Client: The target is a GNAT family acetyltransferase: MEIKEEKSRLVLLNAEEEIGEMTWSDAGPDIMIIDHTFVDPAYRGQKLAEKLVSTGVEIARRDGKKVIPLCPYAKKEFERKPEYQDVLRK

The starting nanobody, numbered sequentially along its chain, is: QVQLVESGGGLVQAGGSLRLSCAASGSIGSIHISGWYRQAPGKERELVAAIGNKDSSEYYADSVKGRFTISRDNAKNTVYLQMNSLKPEDTAVYYCAAKEVKKGKMYWGQGTQVTVSS

Backbone model:
């Protein structure tokens, strides 16, 4: 399985089939609002949504941005994971 | 193409209230009106409030918490910003923003002036 980065979007691929995504909005040069996370139900239970969010956090670190985890899944991940707190926009 | 139209700005005394509206028109595909920003003269545009794509999740800048409320009317494809207890430091041009859900392209309105006099 592979995650590809597009403009303000991560695409989760199984071979050439898109099975999930995470999207964000750029709120100026330093803020990234994660506003949608989806994984096809047939592929759930493999921590794929978790990997989408962790990849988004790495993009925030790479680009010097803070994250507002607006979508419910991302919000819950940021509440659970102390290692994401360095990029959390309070 | 998508057009965003802000309305509801104006001149108001400190302590007063205004309600801003942002309506989207010409939408082809999925468009999410994501929130409100403001820009005071000589300052950078800053995020004021945001609202979730498919839920009621809300975000507010610390400077407006407890005074401003964002809301959405999906039937009208409109997002509102209720601004109460206004202060002179809230004076700015207020912009709404939307994004194309799949491509992440951001769209901005032309802005509406809010002026709070002391």
């Amino acid at each position: 399985m592979e995650i590809k980065e597009e403009k303000s979007r991560l695409v989760l691929l199984n071979a050439e089939e898109e099975i999930g995504e995470m999207t964000w909005s750029d709120a100026g040069p330093d803020i990234m609002i994660i506003d949608h996370t989806f994984v096809d139900p047939a592929y759930r239970g493999q921590k794929l949504a978790e990997k989408l969010v962790s990849t988004g956090v790495e993009i925030a670190r790479r680009d010097g941005k803070k994250v507002i985890p607006l979508c419910p899944y991302a919000k819950k991940e940021f509440e659970r994971k102390p290692e994401y707190q360095d990029v959390l926009r309070k | 193409q998508v057009q965003l139209v802000e309305s509801g700005g104006g001149l108001v005394q400190a302590g007063g209230s205004l309600r801003l509206s942002c309506a989207a028109s010409g939408s082809i595909g999925s468009i999410h009106i994501s929130g409100w920003y403001r820009q005071a003269p000589g300052k950078e545009r800053e995020l004021v409030a945001a609202i979730g794509n498919k839920d009621s999740s809300e975000y507010y800048a610390d400077s407006v918490k407890g005074r401003f409320t964002i809301s959405r009317d999906n039937a009208k494809n409109t997002v509102y910003l209720q601004m109460n207890s206004l202060k002179p430091e809230d004076t700015a041009v207020y912009y709404c923003a939307a994004k194309e859900v799949k491509k992440g392209k951001m769209y901005w309105g032309q802005g509406t002036q809010v002026t709070v006099s002391s």

Consultant: All structures and binding effects discussed here are computed predictions, not measurements.

Client: What do p.Tyr59Asp and p.Lys102Asp do together?

Consultant: The candidate ranks worse. Binder Tyr59, in CDR2, rests against target Ile68, while Lys102, in CDR3, sits near the like-charged target Arg9. With both aspartates, no reliable binding mode emerges, and neither can be blamed individually.

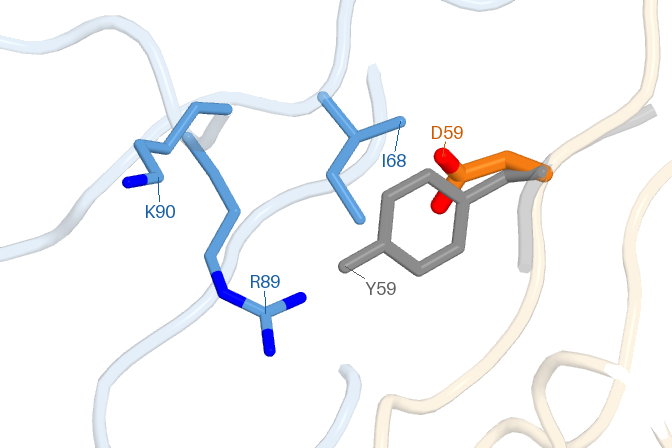
Position 59 with p.Tyr59Asp near target Ile68, Arg89 and Lys90, with the old side chain gray, the new orange and target residues blue. Only one of the repeated predictions is pictured each time, with dashes for its possible hydrogen bonds; a bond that most other predictions lack is treated as absent in the text.

Client: And p.Ser57Val with p.Glu58Thr, in CDR2?

Consultant: They bring a predicted gain and become the reference. Ser57 hydrogen-bonds to the backbone of target Leu70. Valine gives that up but lies against target Leu70, Pro72 and Lys75, plausibly suiting their nonpolar surfaces. Position 58 stays peripheral, though the credit cannot be divided.

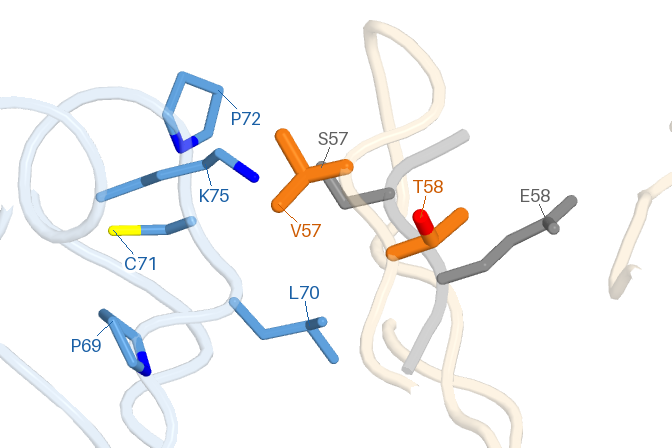
Substitutions p.Ser57Val and p.Glu58Thr beside target Leu70, Pro72 and Lys75.

Client: What about p.Tyr59Asp alone?

Consultant: It scores below the reference. Tyrosine now touches target Ile68 and Arg89. Aspartate keeps the Ile68 contact and forms a salt bridge with Arg89, but the nanobody shifts and its CDR1 loses contacts. Charge pairing apparently cannot replace the ring.

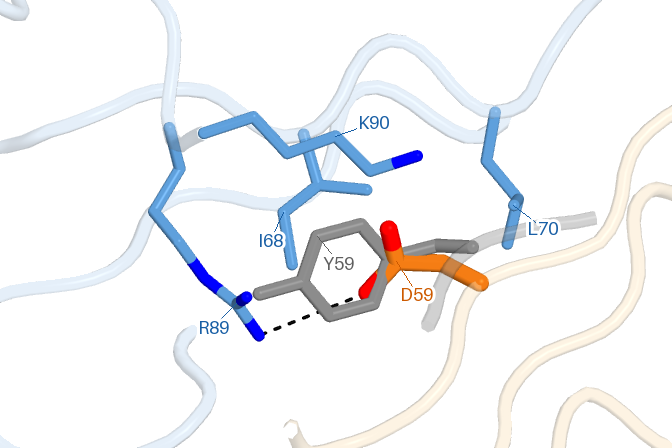
Substitution p.Tyr59Asp near target Ile68 and Arg89.

Client: And p.Tyr59Ala?

Consultant: That is a predicted loss. Alanine holds neither target Ile68 nor Arg89, the binder moves, and the same CDR1 contacts disappear. This suggests that tyrosine's bulk helps position the nanobody.

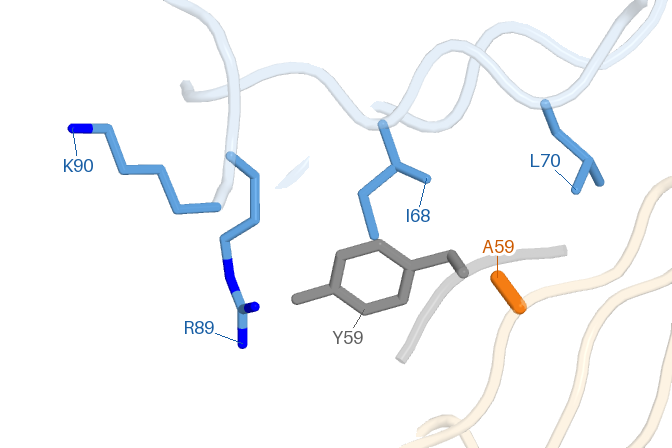
Substitution p.Tyr59Ala near target Ile68 and Arg89.

Client: How do p.His32Tyr and p.Lys102Arg fare?

Consultant: They rank about level, so the reference stays. In CDR1, His32 lies against target Asp35 and His36, whereas tyrosine only grazes Asp35. Arg102 gains salt bridges to target Glu18 and Glu21 but approaches the positive Arg9. These effects may cancel.

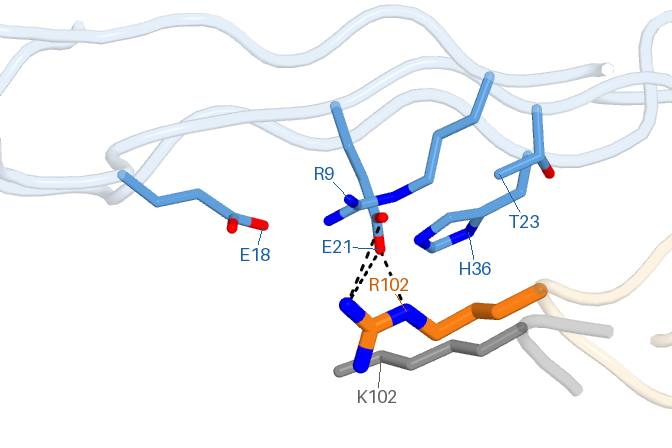
Substitution p.Lys102Arg among target Arg9, Glu18 and Glu21.

Client: What does p.Gly52Asn do in CDR2?

Consultant: It is expected to help and is carried forward. Glycine hardly reaches target Leu70. Asparagine nestles against it and hydrogen-bonds to the backbones of target Asp35 and Leu70, probably filling an empty space. The binder also shifts, gaining hydrogen bonds to target Lys75 and Lys90.

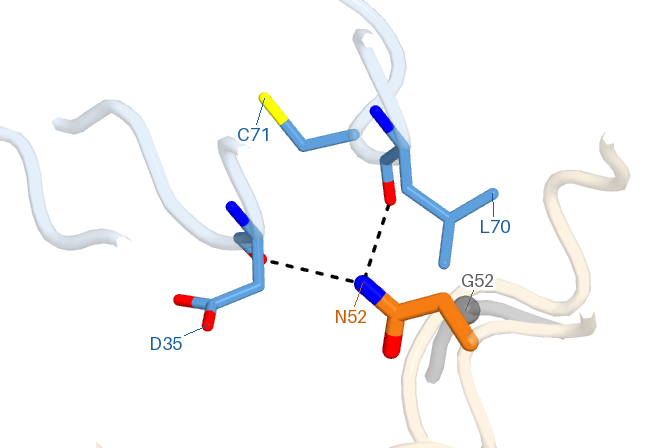
Substitution p.Gly52Asn beside target Asp35 and Leu70.

Client: And p.His32Arg?

Consultant: This ranks better and becomes the reference. Histidine by now hydrogen-bonds to target Ser25 and Asp35. Arginine instead makes a salt bridge with Asp35 and a hydrogen bond to target His36, so a long, positive side chain seems to suit this acidic spot.

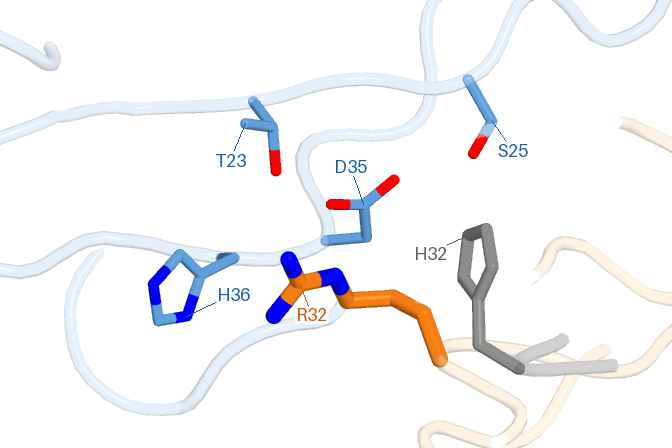
Substitution p.His32Arg near target Ser25, Asp35 and His36.

Client: What about p.Asn52Asp with p.Tyr59Ile?

Consultant: The predicted loss is large, and the complex has no dependable arrangement. Aspartate lacks asparagine's hydrogen-bond donor and brings negative charge near target Asp35, while isoleucine removes the ring from target Ile68 and Arg89. Either could be responsible.

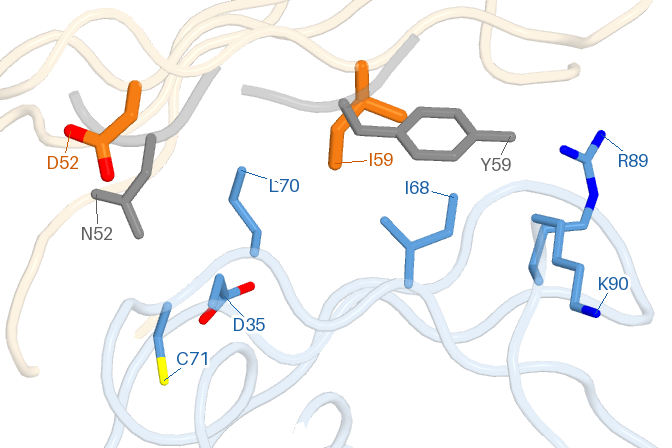
Substitutions p.Asn52Asp and p.Tyr59Ile near target Asp35, Ile68, Leu70 and Arg89.

Client: How does p.Asn52Ile compare?

Consultant: It scores about the same and is not kept. Isoleucine trades the backbone hydrogen bonds for contact with target Asp35, Leu70 and Cys71, and binder Arg32 loses its salt bridge. Close packing seems able to compensate.

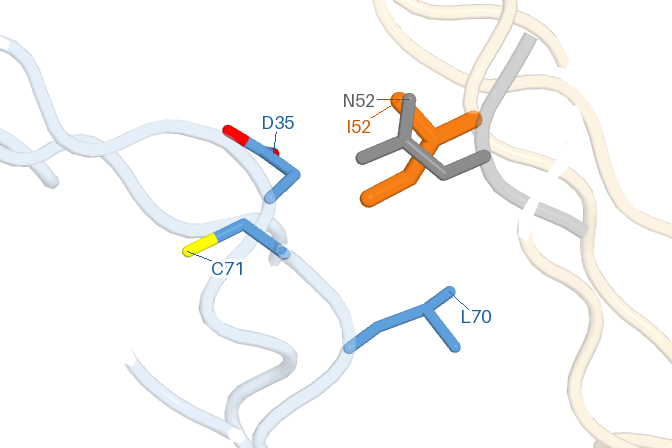
Substitution p.Asn52Ile beside target Asp35, Leu70 and Cys71.

Client: And p.Asn52Trp with p.Tyr59Met?

Consultant: The pair ranks far worse, with no trustworthy placement on the target. Tryptophan may be too large for asparagine's space beside target Leu70, but the ring at binder position 59 is also gone, so the cause is unresolved.

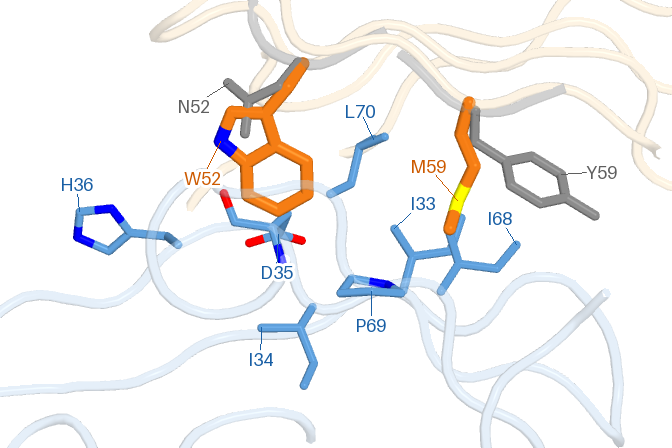
Substitutions p.Asn52Trp and p.Tyr59Met, overlaid on the reference pose, near target Asp35, Ile68 and Leu70.

Client: What happens with the reversion p.Asn52Gly?

Consultant: It scores far below the reference. The backbone hydrogen bonds vanish, glycine only brushes target Leu70, and binder Ala50 loses that leucine too. Since isoleucine is tolerated, the empty space probably matters more than the missing bonds.

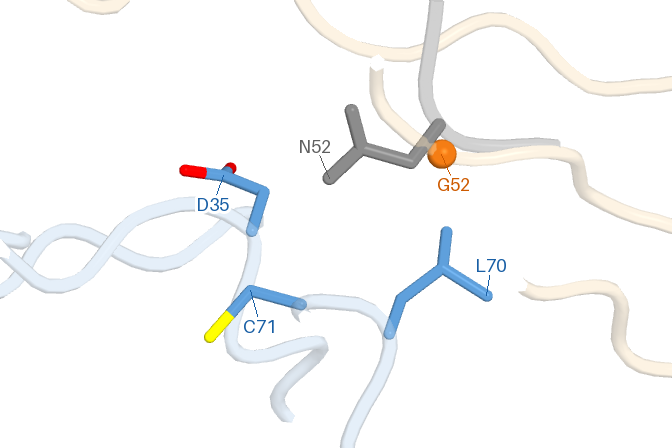
Substitution p.Asn52Gly beside target Asp35 and Leu70.

Client: And p.Asn52Glu?

Consultant: It is computed to be roughly neutral, leaving the reference unchanged. Glutamate loses the hydrogen bonds but still leans on target Leu70. Occupying the space again appears sufficient, even with a negative charge.

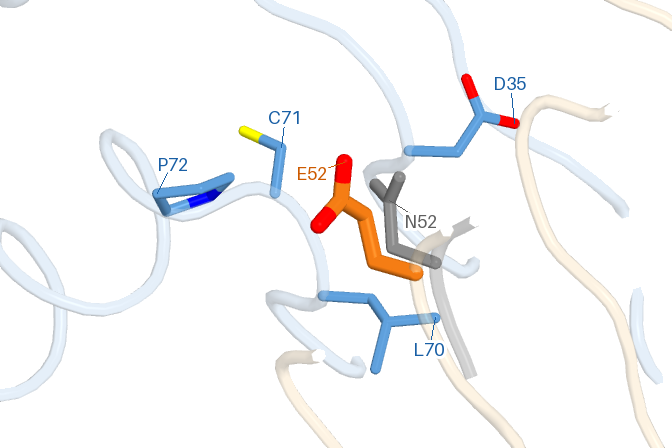
Substitution p.Asn52Glu near target Asp35, Leu70 and Cys71.

Client: What about p.Tyr59Phe with p.Lys99Arg?

Consultant: Together they are expected to hurt. Phenylalanine retains contact with target Ile68 and Arg89 and adds Lys90. In CDR3, Lys99 has a salt bridge to target Asp35 and hydrogen bonds to Trp24 and Ser25, which arginine exchanges for a bond to the Asp26 backbone. That exchange may be costly, but neither substitution is isolated.

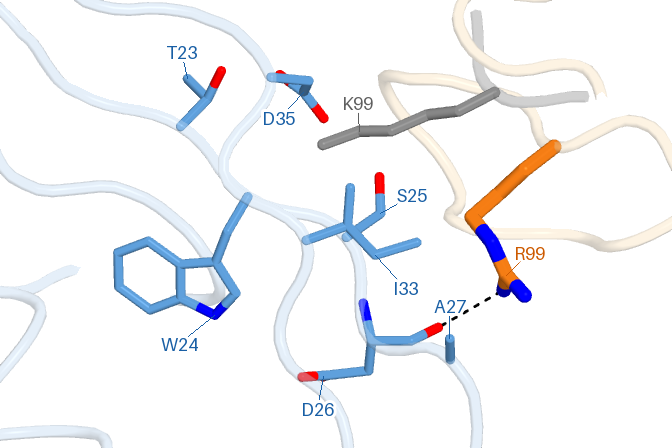
Substitution p.Lys99Arg near target Trp24, Ser25, Asp26 and Asp35.

Client: How does p.Ile51Arg do in CDR2?

Consultant: It ranks worse. Both side chains make only glancing contact with target Leu70, so direct contacts explain little. Binder Ile33, Tyr37 and Ala50 each lose a contact, suggesting an indirect disturbance.

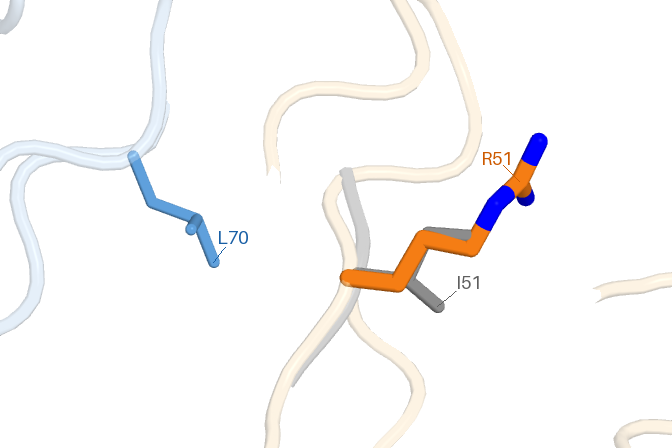
Substitution p.Ile51Arg near target Leu70.

Client: And its neighbor, p.Ala50Arg?

Consultant: It is computed to be strongly unfavorable. Alanine sits against target Leu70, and with arginine no convincing complex is predicted. A long, charged side chain probably cannot fit against this nonpolar residue.

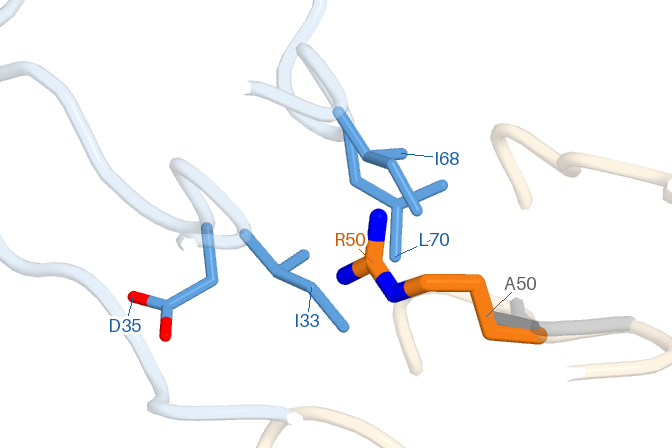
Substitution p.Ala50Arg, overlaid on the reference pose, near target Ile33, Asp35 and Leu70.

Client: What do p.Lys99Leu and p.Gly104Ser do in CDR3?

Consultant: They score above the reference and replace it. Leucine abandons lysine's hydrogen bonds and salt bridge for nonpolar contact with target Ala27. Serine hydrogen-bonds to target Asp26, where glycine has no lasting contact. Either may drive the gain, but the lysine's salt bridge is evidently dispensable here.

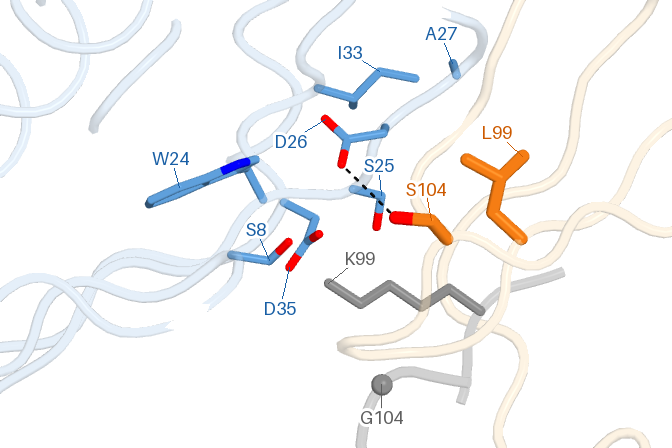
Substitutions p.Lys99Leu and p.Gly104Ser near target Asp26, Ala27 and Asp35.

Client: And p.Val101Ser with p.Met106Ile?

Consultant: This predicted gain is also carried forward. Valine has no stable partner, whereas serine hydrogen-bonds to target Thr23 and Asp35. Isoleucine keeps methionine's contact with target Ala27. The hydroxyl is a plausible contributor, although it is not tested alone.

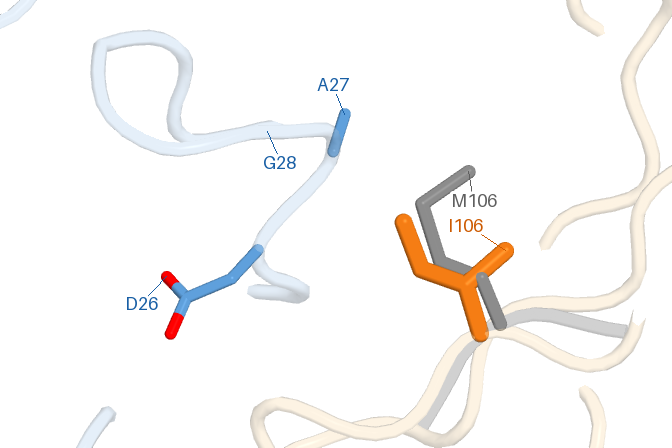
Substitution p.Met106Ile beside target Asp26, Ala27 and Gly28.

Client: What about p.Asp55Tyr with p.Tyr59Leu, in CDR2?

Consultant: The candidate ranks far worse. Asp55 touches target Pro72, and tyrosine adds Cys71 and a hydrogen bond to His36. Leu59, however, keeps only target Ile68, losing Leu70, Arg89 and the Lys90 backbone bond. That fits the other losses at position 59, though Tyr55 may contribute.

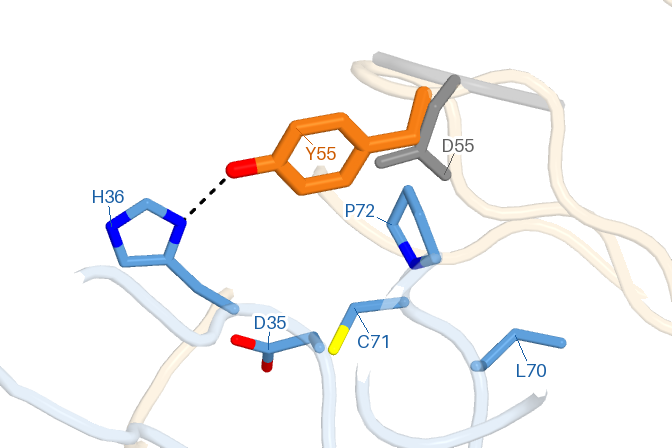
Substitution p.Asp55Tyr near target His36, Cys71 and Pro72.

Client: Which design is best overall?

Consultant: The one combining p.His32Arg, p.Gly52Asn, p.Ser57Val, p.Glu58Thr, p.Lys99Leu, p.Val101Ser, p.Gly104Ser and p.Met106Ile. It ranks far better than the start, with a confidently predicted interface: QVQLVESGGGLVQAGGSLRLSCAASGSIGSIRISGWYRQAPGKERELVAAINNKDSVTYYADSVKGRFTISRDNAKNTVYLQMNSLKPEDTAVYYCAALESKKSKIYWGQGTQVTVSS

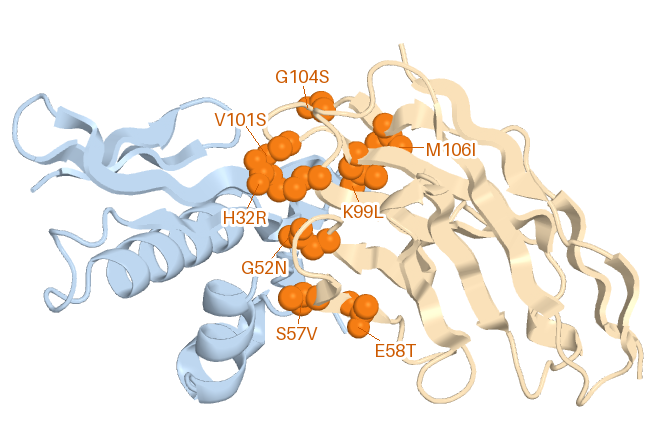
The final complex, with the target pale blue, the binder pale orange and side chains differing from the start as orange spheres.

Client: What does this target want from a binder?

Consultant: The predictions favor close CDR2 packing around target Leu70. Binder position 52 needs a medium-sized side chain, with asparagine, isoleucine and glutamate comparable. Tyr59 covers target Ile68 and Arg89, and every candidate replacing it ranks worse. Val57, introduced with Thr58, extends the contact to target Pro72 and Lys75.

Along the target's strands, they favor Arg32 against Asp35 and His36. With evidence only from paired substitutions, they also favor serines at binder positions 101 and 104, bonding to target Thr23, Asp35 and Asp26, and nonpolar Leu99 and Ile106 over target Ala27.

They disfavor glycine at binder position 52, arginine at 50 or 51, and giving up Tyr59, even for a salt bridge.